# Reading an Interface, Edit by Edit

One phenylalanine stands out at this site: it is the only aromatic residue in a surface made mostly of small and aliphatic side chains. It belongs to a CBS domain-containing protein, the target of a small designed binder.

Target sequence: MTTSYDASGVHPVLGVDAGTTTLREADHLVRALASTLALPPGTVACTHLIRTDARRGTAVSLELPDHASAANAWRHLTESEPPPGHREAAAHAAAEHTARRSGRAVLFPGAEHLTGTIPLSDLLELTAIDRVTVVGATSGELPAPTTPVHTQNHVRPEWRDGELVLALVPAVGNTLAPFEVPNPTPCCADHP

Starting binder sequence: GLQVIELNQDEIQQIADLYDIERFEDKVSKAVEIFSRALPGFTLRIKIRDKNGRYIFEGDFKAN

Backbone model:
């Protein structure tokens, strides 16, 4: 497991490359790290696609609420010699997250509220999600705050230009659902 | 009913990245799957624009 520590922001960010390949594996890694490191409330954990000459896979970034939590996590994570490209992947994940430029959030403040069907206003008011977009719509109108969102217990907003943004799609009855479906790995066996 | 789905290349690329898909035809098939889950019973008219705003694909698909 390869770790990079970025302390340049108010909240320190760790980048981690554990050799994961898929988004599903990266999601599992985030949950495993949250449990084994007892990551505190306020943690923002993201996944990142890695596409370099030496590395094709996924990495994780962990934004901790304070430097003490980050130092503790870093000590438990920096025990392995890095394979080629893994140090760069971990550093990339940390830098992108710190800059709020990219990263697909698996853990973030208020995520526990994103179950079942909730109004759009609750999604924006109770969580760290700053903004929503609607993919596939023909109208530029913003959805009403009362619009139901069918979370499907799988909500993955992304850092875009300093904001945490959730992509949604139109659903029946003038409702919304997340653009990312719960089974992110492409496979014919997963098709209904 | 008929639902028009307007996609640009960034959104197609988002599908490709999420699902690790390289072939254009498979990206379209995945888009149909995504919108079919949200809009069962609709006819989906998928329209895709390139970076210049030109339509590079249009097709109708039945949502389950």

That residue is target Phe179. In the starting design, Gln14, Ile15 and Leu18 on the binder's first helix packed against it, as did Ile34 on the second. Nearby, binder Tyr19 hydrogen-bonded to the backbone of target Val181, and binder Asp20 formed salt bridges with target Arg51 and Arg56. At the other end, the binder's first strand paired with target Gly136, while Ala38 and Leu39 met target Ala171 and Val172.

The structures and effects described here all come from a prediction model's view of the interface; no experiment has confirmed them. Each mutant was compared with the current lead, which changed only when a mutant surpassed it.

## 1. p.Leu7Ala

The edit p.Leu7Ala, on the binder's first strand, was predicted to be strongly damaging, so the starting design remained the current lead. Leu7 had only grazed target Val135 and Gly136, and the mutant gave no reliable pose in which to read Ala7. Lost contacts therefore explain little; the smaller side chain may have weakened the binder's own packing.

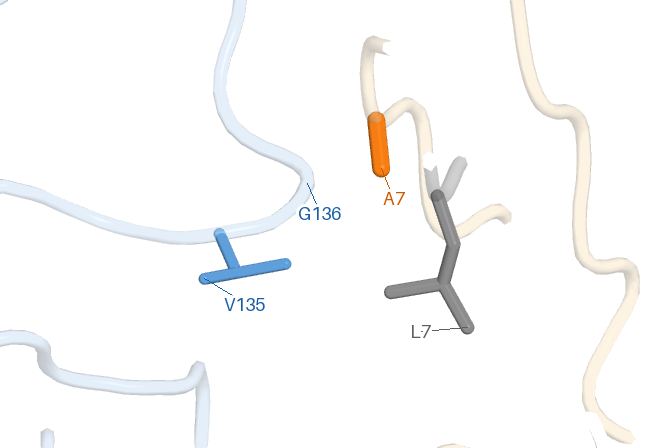
Close-up of p.Leu7Ala near target Val135 and Gly136, with the old side chain gray, the new one orange and the target's residues blue. Only one of the repeated predictions is pictured each time, with dashes for its possible hydrogen bonds; some don't hold up in repeat predictions, and the text doesn't count them.

## 2. p.Glu6Asp

On the same strand, p.Glu6Asp was predicted to be advantageous, and the mutant became the current lead. Glu6 had paired backbone to backbone with target Gly136 and packed on target Thr138. Asp6 kept the pairing but not the packing. Elsewhere, the side chain of Glu11 gained a hydrogen bond to the backbone of Gly136, while Ile5 and Phe35 lost contact with that glycine. The shorter acid perhaps fitted better, though the mixed contacts do not settle it.

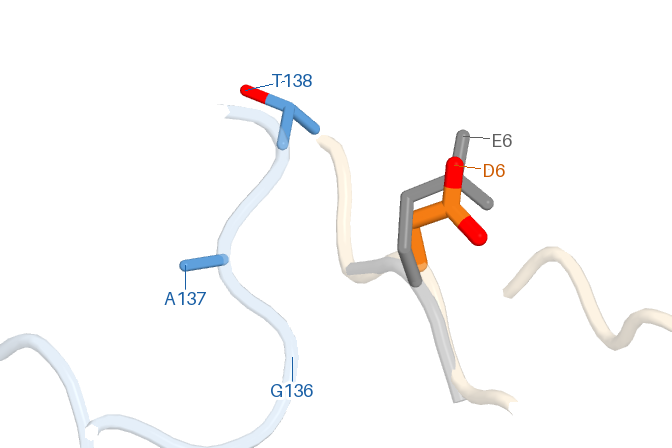
Close-up of p.Glu6Asp beside target Gly136, Ala137 and Thr138.

## 3. p.Tyr19Phe

The edit p.Tyr19Phe, on the first helix, was predicted to be strongly damaging; the current lead stayed in place. Tyr19 had hydrogen-bonded to the backbone of target Val181 and packed on target Pro184. Phe19 held no steady contact, and the whole pose shifted. Phenylalanine lacks tyrosine's hydroxyl, so losing that hydrogen bond probably contributed.

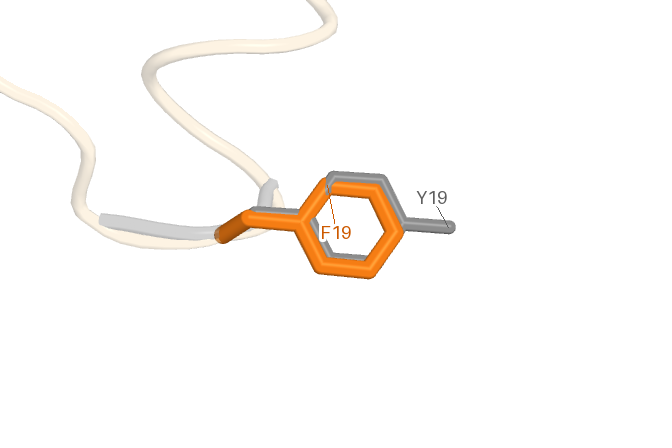
Close-up of p.Tyr19Phe, with the old binder laid onto the new pose and no target residue close enough to be drawn.

## 4. p.Phe35Met, p.Leu39Gln and p.Pro40Glu

This mutant combined p.Phe35Met on the second helix with p.Leu39Gln and p.Pro40Glu in the loop that follows. Together they were predicted to be strongly damaging, and the lead was unchanged. Met35 kept target Val169 but lost Val135. Gln39 exchanged packing on Pro170, Ala171 and Val172 for a hydrogen bond to the backbone of Pro170, and Glu40 lost a faint touch on Val172. Placing polar groups against a nonpolar patch was a likely cost, but the three effects cannot be separated.

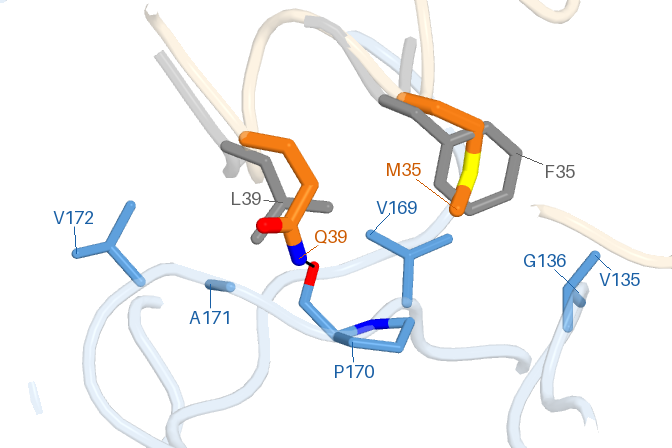
Close-up of p.Leu39Gln and p.Phe35Met around target Val135, Gly136, Val169, Pro170, Ala171 and Val172.

## 5. p.Glu11Leu and p.Ile34Arg

Here p.Glu11Leu on the first helix joined p.Ile34Arg on the second. The pair was predicted to be strongly damaging, so the lead held. Glu11 had packed on target Val135 and hydrogen-bonded to the backbone of Gly136; Ile34 had packed on target Phe179 and Val181. The model offered no trustworthy placement for either new residue. A charged arginine in place of a nonpolar isoleucine may have suited this greasy spot poorly, but the share of each edit is unknown.

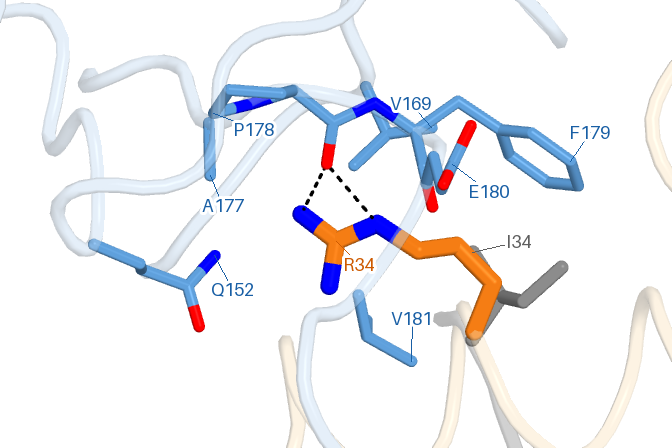
Close-up of p.Ile34Arg near target Gln152, Val169, Ala177, Pro178, Phe179, Glu180 and Val181.

## 6. p.Leu18Val and p.Leu39Phe

One edit, p.Leu18Val, shortened a first-helix side chain; the other, p.Leu39Phe, enlarged one in the loop after the second helix. The combination was predicted to be damaging, and the current lead was kept. Val18 still packed on target Phe179 and Glu180, and Phe39 still met Pro170, Ala171 and Val172. Ile5 and Tyr19 gained contacts with Gly136 and Phe179, respectively, while Phe35 lost Val135. The contact changes do not clearly explain the result; altered side-chain size may have loosened the fit.

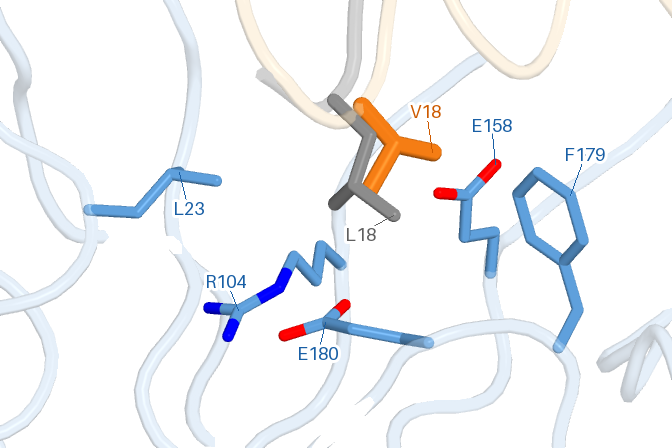
Close-up of p.Leu18Val near target Leu23, Arg104, Glu158, Phe179 and Glu180.

## 7. p.Glu11Leu, p.Asp17Lys and p.Arg37Ser

Two first-helix edits, p.Glu11Leu and p.Asp17Lys, were joined by p.Arg37Ser on the second helix. The mutant was predicted to be damaging and did not replace the lead. Leu11 added packing on target Phe179 but lost the hydrogen bond to Gly136. Lys17, like Asp17, only brushed Leu49. Arg37 had hydrogen-bonded to Gln152 and packed on Val181 and Pro182; Ser37 just grazed Val181. Gln14 gained a hydrogen bond to Arg160. Serine was perhaps too small to replace arginine's packing, although the edits were not tested apart.

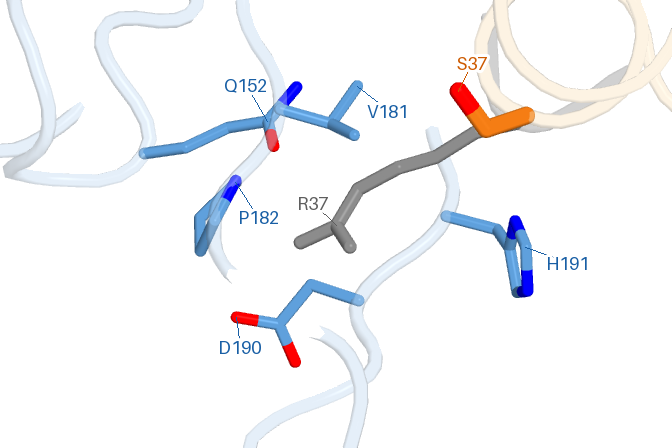
Close-up of p.Arg37Ser near target Gln152, Val181, Pro182, Asp190 and His191.

## 8. p.Gln14Arg, p.Arg37Leu and p.Phe42Met

This mutant carried p.Gln14Arg on the first helix, p.Arg37Leu on the second and p.Phe42Met on the second strand. The set was predicted to be advantageous and became the current lead. Arg14 kept target Phe179 and gained a salt bridge with Glu158, despite sitting near the like-charged Arg160. Leu37 gave up Gln152 and Pro182 but still packed on Val181, while Met42 lost Val172. Asp17 packed more firmly on Leu49, and Glu11 lost its hydrogen bond to Gly136. The new pairing of opposite charges is a plausible source of the gain, not an isolated one.

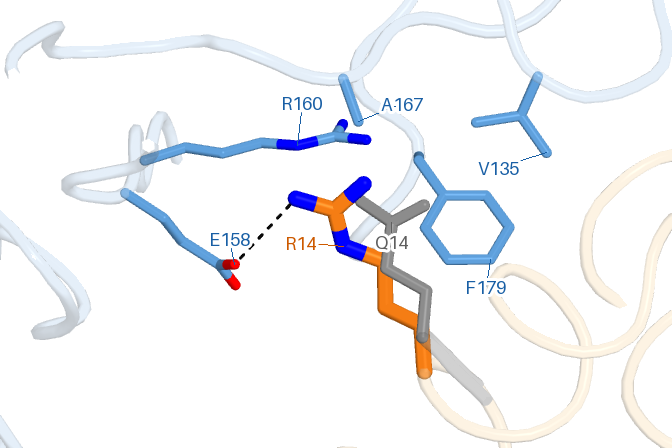
Close-up of p.Gln14Arg near target Val135, Glu158, Arg160, Ala167 and Phe179.

## 9. p.Glu11Pro and p.Asp17Pro

Both edits, p.Glu11Pro and p.Asp17Pro, placed prolines in the first helix. They were predicted to be strongly damaging together, leaving the lead as it was. Glu11 had packed on target Val135 and Asp17 on target Leu49, but neither proline could be placed with confidence. Proline lacks the backbone hydrogen that helices use for hydrogen bonding, so a disturbed helix is a likely explanation.

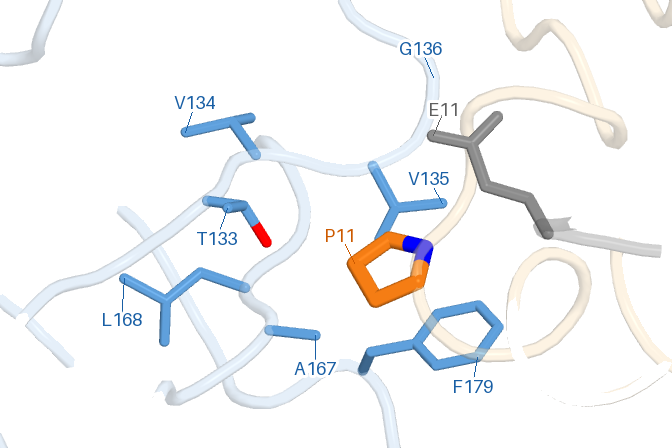
Close-up of p.Glu11Pro, laid onto the earlier design's pose, near target Thr133, Val134, Val135, Gly136, Ala167, Leu168 and Phe179.

## 10. p.Leu7Ile and p.Glu11Leu

The strand edit p.Leu7Ile and the helix edit p.Glu11Leu were predicted to be tolerated as a pair, with no real change, and the lead was retained. Ile7 lost a marginal touch on target Val135 and Gly136. Leu11 kept Val135 and added Phe179. Ile5 and Phe35 gained Gly136, and Asp10 formed a salt bridge with Arg160. Isoleucine preserved nonpolar bulk at position 7, which may be why this change was mild.

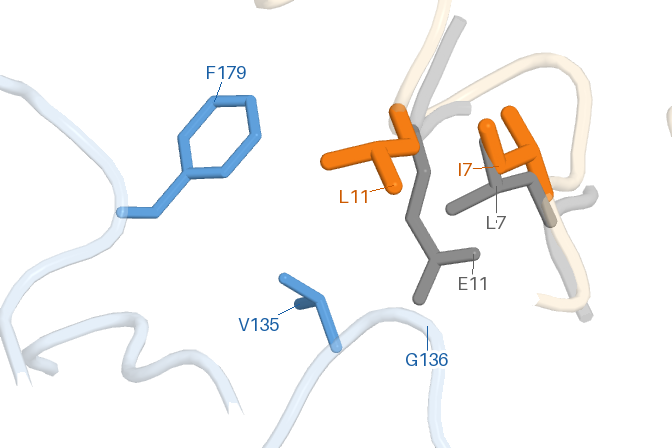
Close-up of p.Glu11Leu and p.Leu7Ile near target Val135, Gly136 and Phe179.

## 11. p.Asp6Trp and p.Leu37Phe

Two aromatic residues arrived together: p.Asp6Trp on the first strand and p.Leu37Phe on the second helix. The mutant was predicted to be damaging, so the lead stood. Trp6 kept the backbone pairing with target Gly136 and added packing on Thr138; Phe37 kept Val181 and added Gln152. Phe35 gained Gly136 but lost Pro170. These contacts do not account for the decline, though excess bulk is one possibility.

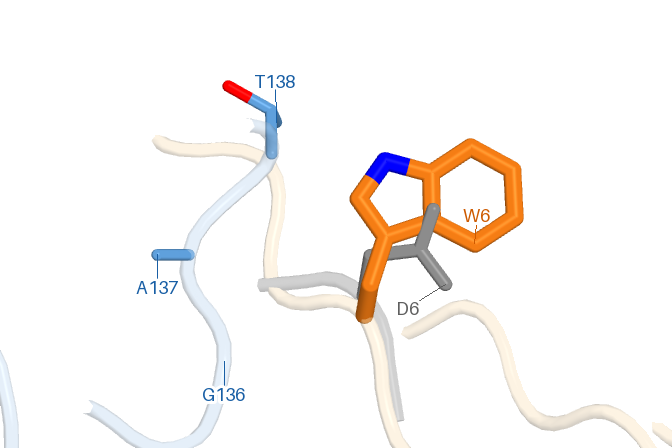
Close-up of p.Asp6Trp beside target Gly136, Ala137 and Thr138.

## 12. p.Lys30Met and p.Ala38Arg

On the second helix, p.Lys30Met and p.Ala38Arg were predicted to be advantageous together, and this mutant became the current lead. Lys30 had made no steady contact, whereas Met30 packed on target Pro184 and Cys188. Arg38 kept Ala38's backbone pairing with Val172 and its packing on Ala171. It also packed on Val169 and Ala177, and its side chain hydrogen-bonded to Gln152 and the backbone of Pro178. Phe35 lost Pro170. Arginine's length and polarity plausibly helped, as did methionine's nonpolar character, but their shares are unresolved.

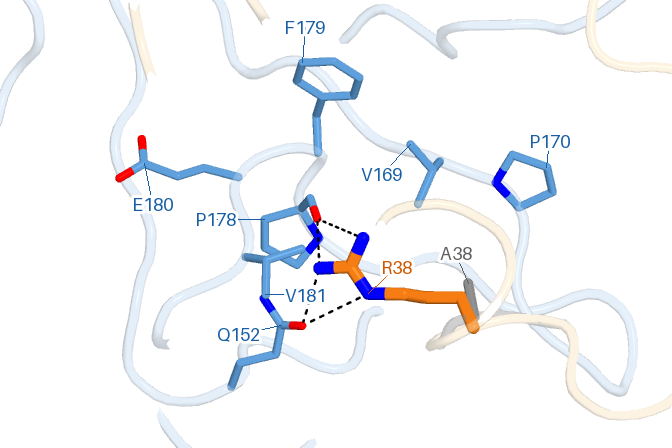
Close-up of p.Ala38Arg near target Gln152, Val169, Pro170, Pro178, Phe179, Glu180 and Val181.

## 13. p.Arg38Ala and p.Met42Phe

Both edits, p.Arg38Ala on the second helix and p.Met42Phe on the second strand, restored starting residues. The pair was predicted to be strongly damaging, and the current lead remained. Arg38 had supplied the broad set of contacts just described, while Met42 had touched nothing steadily. Neither replacement had a dependable pose. Alanine cannot reproduce arginine's side-chain hydrogen bonds, a probable part of the loss, but p.Met42Phe may also have mattered.

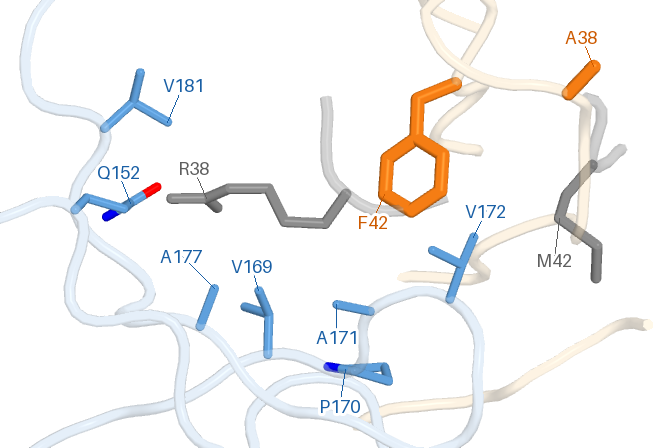
Close-up of p.Arg38Ala and p.Met42Phe, laid onto the earlier design's pose, near target Gln152, Val169, Pro170, Ala171, Val172, Ala177 and Val181.

## 14. p.Leu37Arg

Tested alone on the second helix, p.Leu37Arg was predicted to be tolerated, with essentially no change; the lead was not replaced. Arg37 still packed on target Val181, and its side chain gained hydrogen bonds to the backbones of Pro182 and Asn183. Tyr19 also packed on Val181. The added polar contacts may simply have offset the loss of a nonpolar side chain.

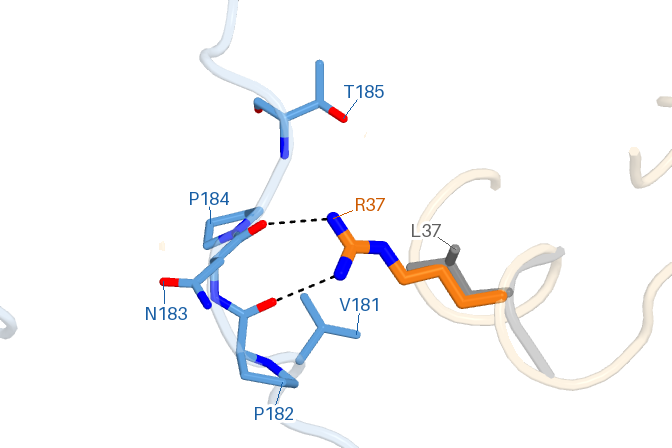
Close-up of p.Leu37Arg near target Val181, Pro182, Asn183, Pro184 and Thr185.

## 15. p.Asp6His and p.Tyr19Arg

The strand edit p.Asp6His was paired with p.Tyr19Arg on the first helix. Together they were predicted to be strongly damaging, and the lead was not displaced. His6 kept the pairing with target Gly136 and added Thr138. Arg19 kept Pro184 but lost the hydrogen bond to the backbone of Val181. Arg14 and Leu18 moved off Phe179, gaining Arg160 and Leu23 respectively; Val4 lost Thr138, and Ile15 gained Glu180. Losing tyrosine's hydrogen bond was a likely factor, though the edits were not separated.

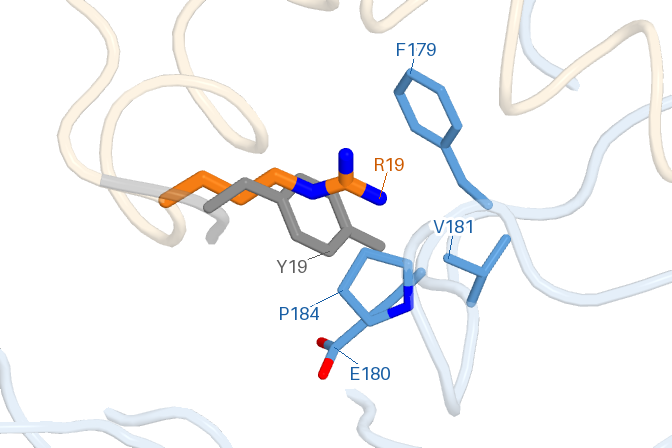
Close-up of p.Tyr19Arg near target Phe179, Glu180, Val181 and Pro184.

## The overall best design

The best design was the mutant that introduced Met30 and Arg38. It also carried Asp6, Arg14, Leu37 and Met42, and was predicted to be far better than the starting design, with a confidently modelled interface.

Final binder sequence: GLQVIDLNQDEIQRIADLYDIERFEDKVSMAVEIFSLRLPGMTLRIKIRDKNGRYIFEGDFKAN

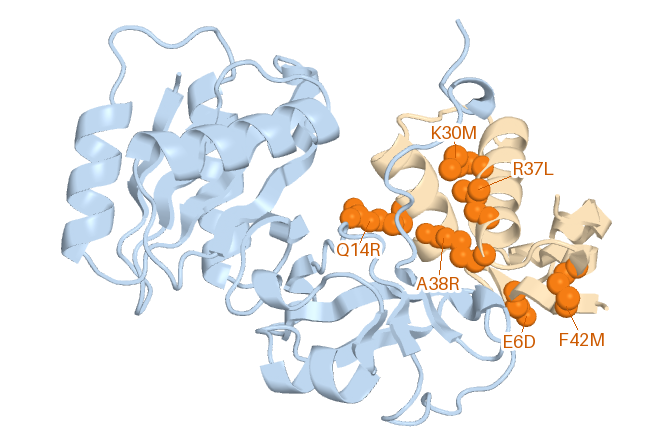
The whole final complex, with the target pale blue, the binder pale orange and the side chains that differ from the start shown as orange spheres.

## What this target wants from a binder

The predictions favor nonpolar side chains around target Phe179, supplied by Ile15, Leu18 and Ile34, with Arg14 alongside to pair with target Glu158. They favor tyrosine at position 19: both replacements lost its hydrogen bond to Val181 and fared much worse, although one came with another edit.

On the second helix, a long, polar arginine at 38 and a nonpolar methionine at 30 were favored as a pair. Phe35 and Leu39 cover the nonpolar patch from Val135 to Val172, where polar substitutions look risky. Position 37 accepted leucine or arginine about equally; serine and phenylalanine appeared only in weaker combinations.

On the first strand, aspartate at 6 was favored over glutamate, while larger tryptophan and histidine came only in losing pairs. Position 7 seems to need nonpolar bulk despite touching the target very little. Position 11 accepted leucine in one pairing, but prolines within the first helix are best avoided. More contacts did not always mean a better prediction, so each new side chain should be judged by its fit as well as its reach.